# A nanobody against a SmpA/OmlA domain lipoprotein

This site poses a problem of mixed chemistry. Leucines and isoleucines lie among acidic side chains, serines and lysines, so a binder has to cover hydrophobic surface without leaving the neighbouring polar groups short of partners. The target is a SmpA/OmlA domain-containing lipoprotein from Cochleicola gelatinilyticus, and the binder is a nanobody, numbered sequentially along its chain.

Target sequence: MFRMKKIPLIYLLFVFLSSCNTTPEDNALSTIEFDSETWKQFDGDTYPFRETMYENILYNDSIRALSKNEIISLLGQPNRTNEDFLYYLIAEKKLGFWVLHTKTLVFKFNDTQKIEWIKIHE

Starting nanobody: QVQLVQSGGGLVQAGGSLRLSCAASVRVSDLLTVGWYRQAPGKQRELVADISFDGSTSYADSGKGRFTISRDNAKNTVYLQMNRLKPEDTAVYYCHAIKGGRTLSDAWGQGTQVTVSS

This is the structural model for those sequences.
Amino acid sequence: MFRMKKIPLIYLLFVFLSSCNTTPEDNALSTIEFDSETWKQFDGDTYPFRETMYENILYNDSIRALSKNEIISLLGQPNRTNEDFLYYLIAEKKLGFWVLHTKTLVFKFNDTQKIEWIKIHE
Amino acid sequence: QVQLVQSGGGLVQAGGSLRLSCAASVRVSDLLTVGWYRQAPGKQRELVADISFDGSTSYADSGKGRFTISRDNAKNTVYLQMNRLKPEDTAVYYCHAIKGGRTLSDAWGQGTQVTVSS
């Protein structure tokens, strides 16, 4: 398996005995700090920190292990939901009262309430 | 940081029972989820059972009906009760916890061997 830490091609050539070893860097990725209170901050108009934080959600294996209720506990109430989806507004670009662009973090859940995928819609 | 210390593994004959324990260094009521995973030789680590912050549980098909996950907040411990054990249940078992709240972090226990003889 090749890690997205995007190790130069030379690391691929040294994967002969990786099945027996867990490097400290790989273990460190499972301990990613995420501040849920900062994620939830709302200034009356926008969520000022979500655009700097959403990649830590999108690519986090610990978050992908969470159920729907656990996601809601962690991230707060979604801006919109339907049967199997949670939608969290990341950012909007406005011109006056017209919304020109939105960026939304979307969770899809399967029948057992586990995450099927996480995507950005913009 | 969450630290997890496991106990309760060993050798048992098929049809027998074992209870695995996972003691946490923080209050287990502060954990968003605790799961038990297992890894047999040559296989990938797989989820066996988990328990959520709200007390809800889920089970992999391989142990459904035979395994029970539970939590004792007073002892800061999560248990996996394994009944009617089969040789196919032989693996190293790991507990895993995700702590939510202000910061998200996770930890793995050290692992315990379960060996089921026929």
């Amino acid at each position: 398996m090749f890690r997205m830490k995007k190790i130069p091609l030379i690391y691929l050539l040294f994967v002969f005995l990786s099945s027996c070893n867990t490097t400290p860097e790989d273990n460190a990725l499972s301990t990613i700090e995420f501040d849920s209170e900062t994620w939830k901050q709302f200034d009356g108009d926008t969520y000022p920190f979500r655009e700097t934080m959403y990649e830590n959600i999108l690519y986090n294996d610990s978050i992908r292990a969470l159920s729907k209720n656990e996601i809601i506990s962690l991230l707060g109430q979604p801006n919109r939901t339907n049967e199997d989806f949670l939608y969290y507004l990341i950012a909007e670009k406005k011109l006056g009262f017209w919304v020109l662009h939105t960026k939304t973090l979307v969770f899809k859940f399967n029948d057992t309430q586990k995450i099927e995928w996480i995507k950005i819609h913009e | 940081q969450v630290q997890l210390v496991q106990s309760g593994g060993g050798l048992v004959q098929a049809g027998g029972s074992l209870r695995l324990s996972c003691a946490a260094s923080v209050r287990v009521s502060d954990l968003l989820t605790v799961g038990w995973y297992r890894q047999a030789p040559g296989k990938q680590r797989e989820l066996v059972a988990d328990i959520s912050f709200d007390g809800s549980t889920s089970y992999a098909d391989s142990g459904k009906g035979r395994f029970t996950i539970s939590r004792d907040n007073a002892k800061n411990t999560v248990y996996l009760q394994m009944n009617r054990l089969k040789p196919e249940d032989t693996a190293v078992y790991y507990c895993h916890a995700i702590k939510g709240g202000r910061t998200l972090s996770d930890a793995w226990g050290q692992g315990t061997q379960v060996t089921v003889s026929s």

Every structure and every effect on binding described here is a computational prediction, and none is measured.

The starting design, which is the initial running best, leans on the target's helices. Binder L32 in CDR1 rests against target L66 and E70. In CDR2, S52 hydrogen-bonds to target E70, F53 lies against E70 and S73, and D50 forms a salt bridge with K114. In CDR3, I98 meets target S62 and L66, while L104 meets I63.

## CDR1 against L66 and E70

Benchmarked against the running best, the variant with L32→P, D50→E and G101→T ranks lower for predicted binding. It has no reliable docked position, so its contacts cannot be read. Proline may distort CDR1 where leucine covers target L66, and glutamate lengthens the partner of target K114. Binder G101, in CDR3, only grazes target S36. Any of the three could be responsible.

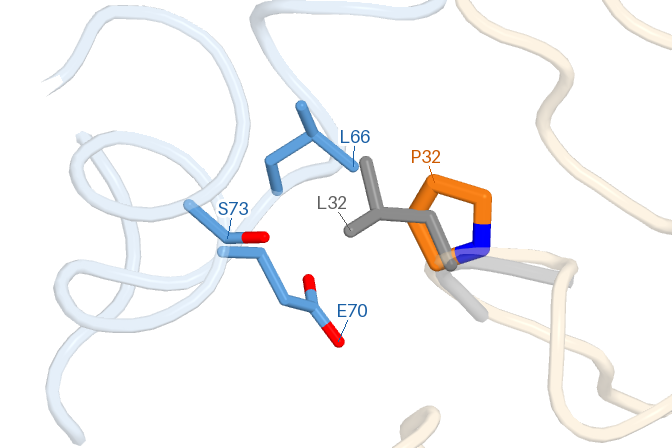
L32→P overlaid on the earlier pose near target L66, E70 and S73, with the old side chain gray, the new one orange and target residues blue. The close-ups each come from a single predicted structure, whose polar contacts are dashed; the text follows the consensus of the predictions, so the two can differ.

Incorporating L32→Q and S58→K is predicted to reduce affinity. Again the binder finds no dependable pose. Glutamine puts a polar amide where leucine lies on target L66, and lysine brings a positive charge to a CDR2 position at the fringe of target K114. Both are plausible mismatches.

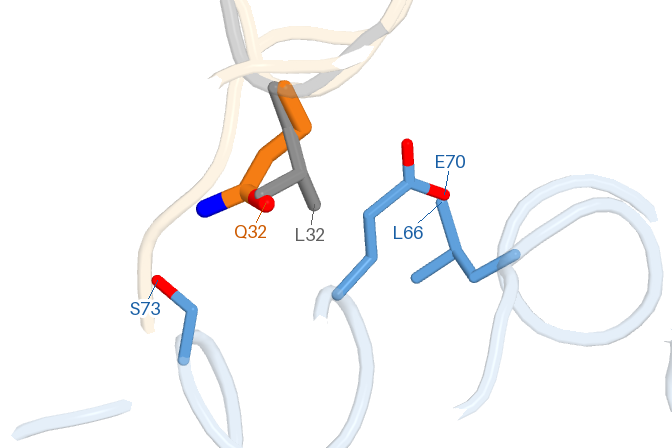
L32→Q overlaid on the earlier pose, with target L66, E70 and S73.

As for L32→M with S58→I, the binder ends up binding worse in the model. Its placement is uncertain even though methionine keeps position 32 hydrophobic. Leucine's branched shape may matter, but the isoleucine near target K114 prevents a clean reading.

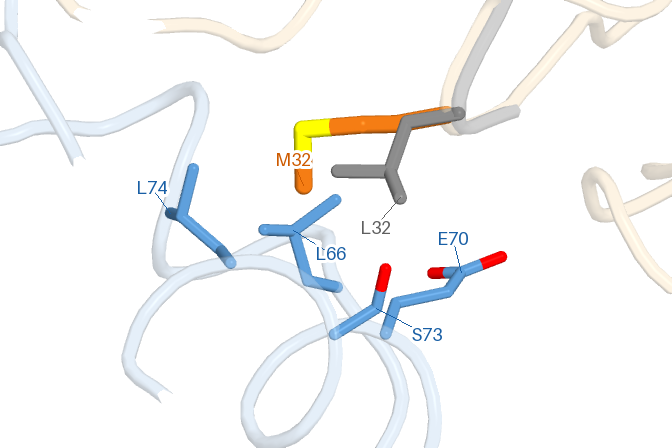
L32→M overlaid on the earlier pose, with target L66, E70, S73 and L74.

## CDR3 and the surface around S62

The variant with G101→Y and D106→Q is one to drop, as it is predicted to bind the target worse. The original residues only brush target S36 and S62, respectively, and the variant has no clear pose, so contacts explain little. Glycine may permit a loop shape that tyrosine cannot adopt.

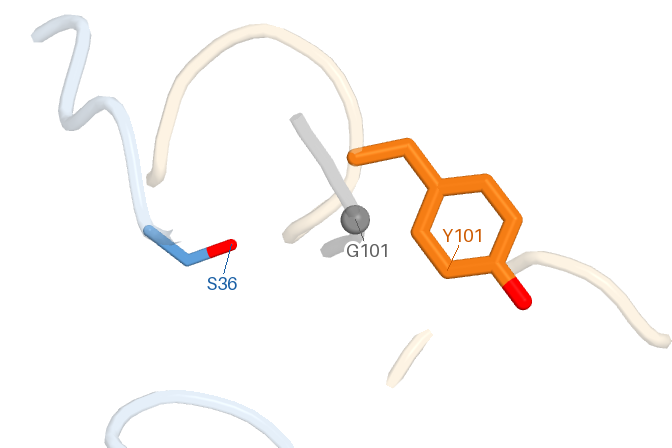
G101→Y overlaid on the earlier pose, beside target S36.

Here is what I98→L does to this binder: it lowers predicted affinity. Isoleucine sits against target S62 and L66, and with leucine the complex is no longer confidently placed. The two residues have the same size and similar hydrophobicity, so this single edit suggests that branching close to the backbone matters here.

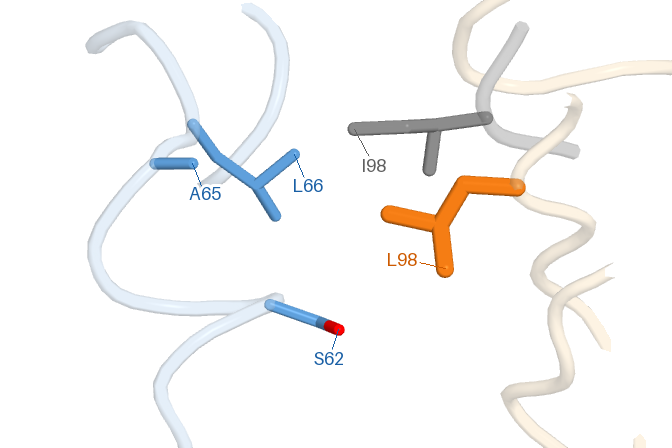
I98→L with target S62, A65 and L66.

When F53→Y, R102→G and L104→G are introduced, the modelled complex is weaker. No convincing pose remains. Glycine removes the leucine that covers target I63, and two new glycines probably loosen CDR3, although R102 has only marginal contact with target F34 and D35. The hydroxyl added near target E70 and S73 cannot be judged separately.

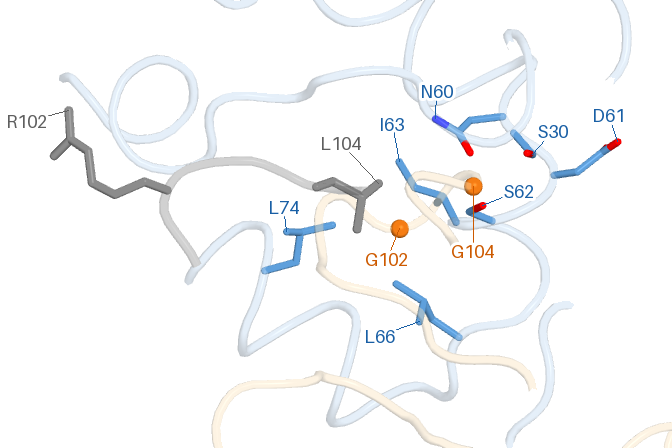
L104→G and R102→G overlaid on the earlier pose, with target residues including S62, I63, L66 and L74.

## E70 and the target's strand

Benchmarked against the running best, the variant with T33→K, S105→E and D106→S ranks far higher for predicted binding. Threonine 33 hardly reaches target L66 and E70, whereas lysine lies along both and forms a salt bridge with E70. Its hydrocarbon stem and charged tip suit a leucine next to a glutamate.

In CDR3, position 105 goes from no stable contact to resting on target T31. S106 hydrogen-bonds to target S62, which the aspartate only skims, and pairs backbone to backbone with S30. Binder L104 also gains contact with target I32. The credit cannot be divided among the edits, and all three carry forward in the new running best.

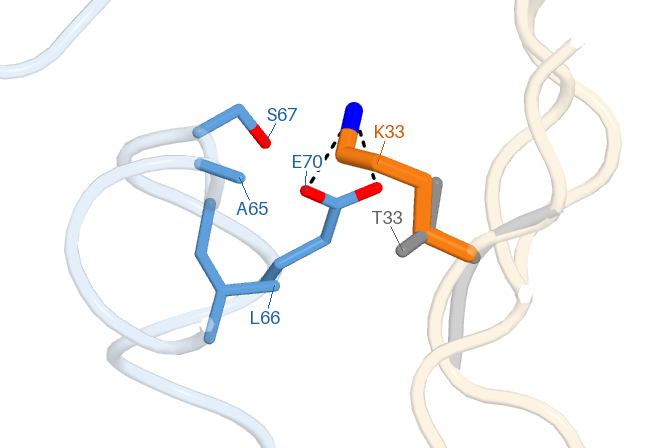
T33→K with target A65, L66, S67 and E70.

Incorporating L32→F and L104→K is expected to reduce affinity sharply. In the running best, L104 pairs its backbone with target I32 and nestles against I32, I63 and L74. Lysine would put a charge into that hydrophobic cluster, while phenylalanine may crowd target L66 and E70. The variant yields no trustworthy pose to distinguish the two.

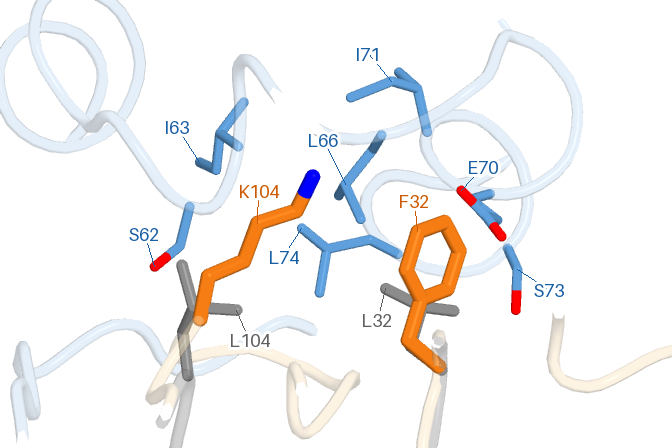
L104→K and L32→F overlaid on the earlier pose, with target residues including I63, L66, E70 and L74.

As for D54→S with E105→L, the binder ends up binding far worse in the prediction. Its docking becomes uncertain. Binder D54 in CDR2 is only at the edge of target N69, and E105 rests on T31 without a salt bridge, so the contacts do not account for so large a loss. Both edits remove a negative charge, which may be relevant.

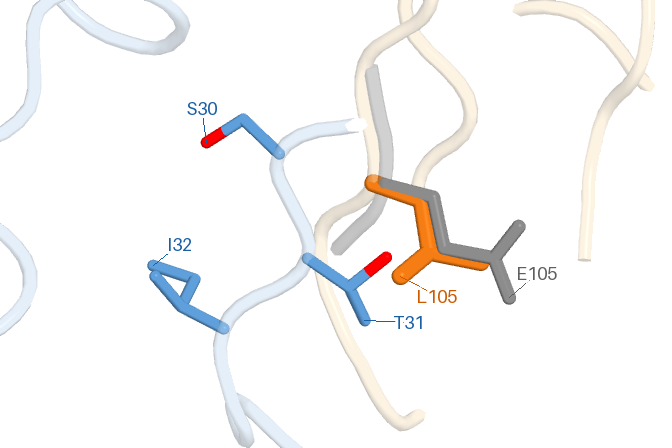
E105→L overlaid on the earlier pose, with target S30, T31 and I32.

## The helix face at N69, E70 and S73

The variant with F53→L, D54→M and I98→L is set aside, with far worse predicted binding. It has no settled pose. Leucine replaces the ring spread across target N69, E70 and S73, and methionine removes the polar group near N69. The I98→L edit is already unfavourable alone in the starting design, so the CDR2 edits need not explain the whole loss.

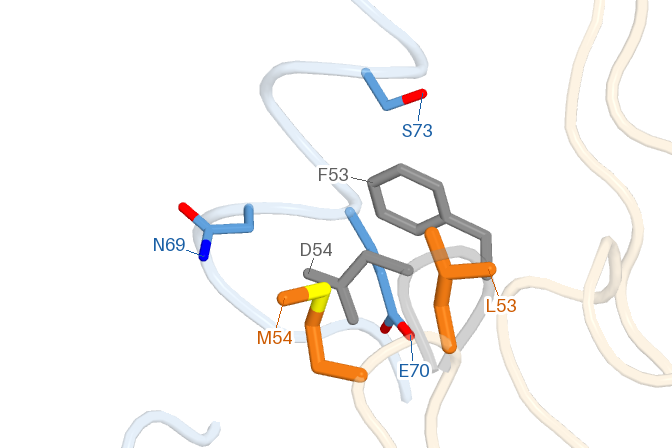
F53→L and D54→M with target N69, E70 and S73.

Together, K33→L and D54→H lower predicted affinity greatly. The model cannot place this variant with confidence. Leucine could still cover target L66, but it cannot form the salt bridge with E70. That fits a role for the lysine's charge, although the histidine near target N69 may also contribute.

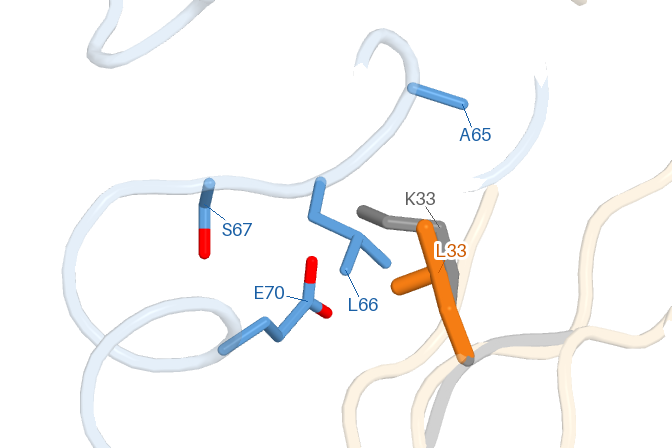
K33→L overlaid on the earlier pose, with target A65, L66, S67 and E70.

When F53→T is introduced, the complex is predicted to be weaker. Phenylalanine spans target N69, E70 and S73, while threonine makes no lasting contact. Binder K33 gains contact with target A65, and D50 recovers the salt bridge to K114 seen in the starting design, but these do not compensate. The position appears to need a side chain broad enough to lie across the helix.

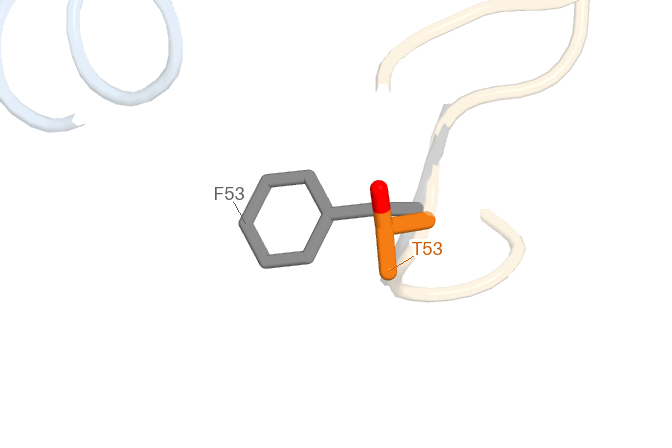
F53→T with the old binder overlaid on the new pose, and no target residue near enough to be drawn.

## The loop at T112 and K114

Benchmarked against the running best, the S58→Y variant ranks higher for predicted binding. Serine has no consistent contact, whereas tyrosine lies against target T112 and K114. An aromatic ring suits the hydrocarbon portion of a lysine and probably bridges a gap that serine cannot. The earlier lysine and isoleucine at this position both come with L32 edits, so they do not show that a ring is required.

The pose shifts as well. Binder D50 forms its salt bridge with target K114, and D54 hydrogen-bonds to N69. On the other hand, binder K33 comes close to the like charge of K114, and G101 loses a backbone hydrogen bond to target S36. The variant becomes the running best.

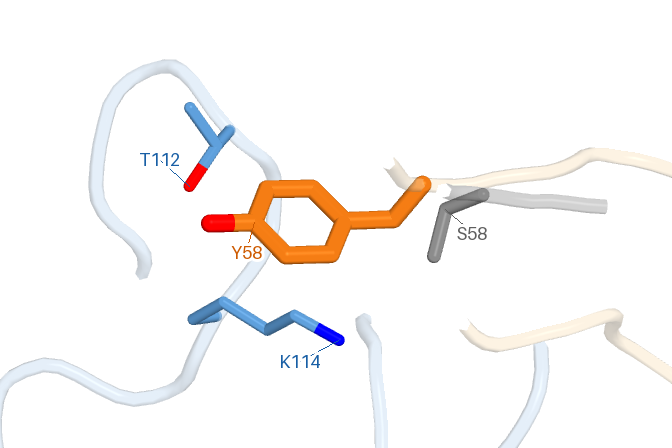
S58→Y with target T112 and K114.

## CDR3 along I32 to E37

Incorporating R102→Y and T103→V is predicted to boost affinity. Arginine 102 lies against target D35 and E37, with a salt bridge to D35 and backbone hydrogen bonding to S36. Tyrosine gives up the salt bridge, but rests on E37 and pairs its backbone with both S36 and E37. Threonine 103 scarcely meets target F34, while valine, similar in shape but nonpolar, sits against I32.

The pose moves again, and binder framework residues Q1 and V2 gain hydrogen bonds to target S30. Better backbone pairing and hydrophobic cover may outweigh the lost charge pair, though neither edit is tested alone. Both are kept in the running best.

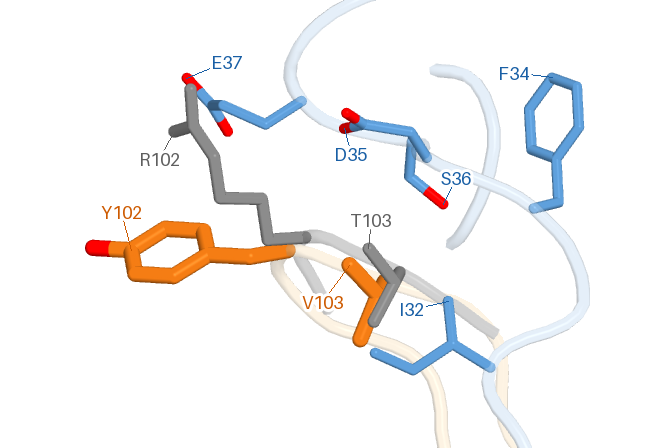
R102→Y and T103→V with the old binder overlaid on the new pose, beside target I32, F34, D35, S36 and E37.

## The contacts at E70 and K114

As for L32→W with S52→M, the binder ends up with far worse computed binding. No reliable pose survives. Tryptophan adds considerable bulk against target L66 and E70, and methionine removes the hydroxyl that hydrogen-bonds to E70. Crowding around that glutamate is a reasonable guess.

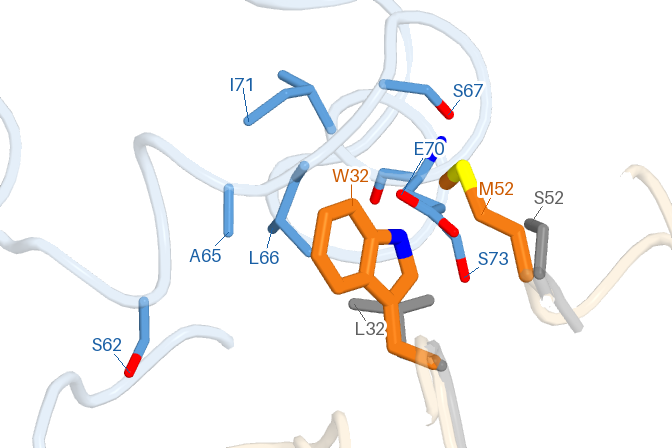
L32→W and S52→M overlaid on the earlier pose, with target residues including L66, E70 and S73.

The variant with D50→N and G100→A is discarded, as it is predicted to bind far worse. Its position on the target is unresolved. Asparagine keeps the size of aspartate but loses the charge that pairs with target K114, which may matter more with binder K33 nearby. Binder G100 has only glancing contact with target L74, but an added methyl could still disturb the CDR3 backbone.

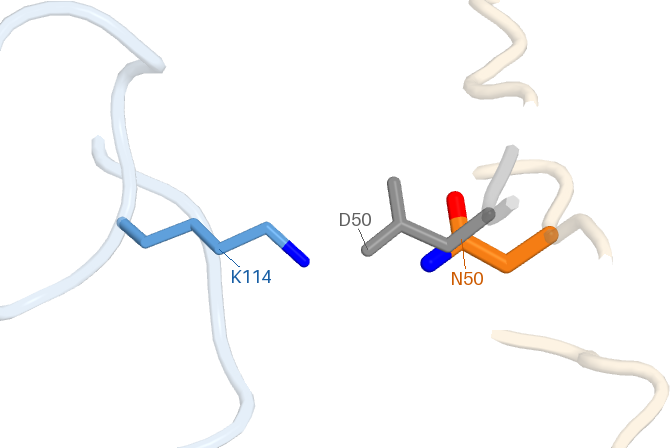
D50→N with target K114.

## What this target wants from a binder

The best design overall carries T33→K, S58→Y, R102→Y, T103→V, S105→E and D106→S. It ranks far above the start for predicted binding, and its interface is modelled with confidence.

Final nanobody: QVQLVQSGGGLVQAGGSLRLSCAASVRVSDLLKVGWYRQAPGKQRELVADISFDGSTYYADSGKGRFTISRDNAKNTVYLQMNRLKPEDTAVYYCHAIKGGYVLESAWGQGTQVTVSS

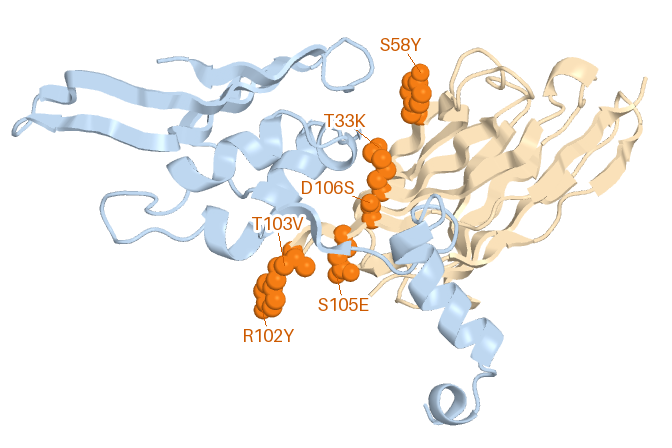
The whole final complex, with the target pale blue, the binder pale orange and the side chains that differ from the start as orange spheres.

On the target's helices, the predictions favor leucine at binder position 32 and isoleucine at 98 to cover L66. They favor lysine at 33 and a small hydroxyl at 52 to engage target E70, a broad ring at 53 across N69 to S73, and aspartate at 54 to hydrogen-bond with N69. At target K114, they favor aspartate at binder position 50 and tyrosine at 58.

Along target S30 to E37, the predictions favor a CDR3 that pairs through its backbone. Binder Y102 pairs with target S36 and E37, and V103 covers I32. L104 now pairs with target E33 and F34 while reaching I63 and L74. The polar E105 hydrogen-bonds to target S30, and S106 to E33 and S62.

The clearest changes to avoid are I98→L and F53→T, each unfavourable on its own. The predictions also argue against replacing binder L32, S52 or L104, removing the charges at 33, 50, 54 or 105, and adding side chains at G100 or G101. That evidence comes from combined edits, so it is less certain for any one position.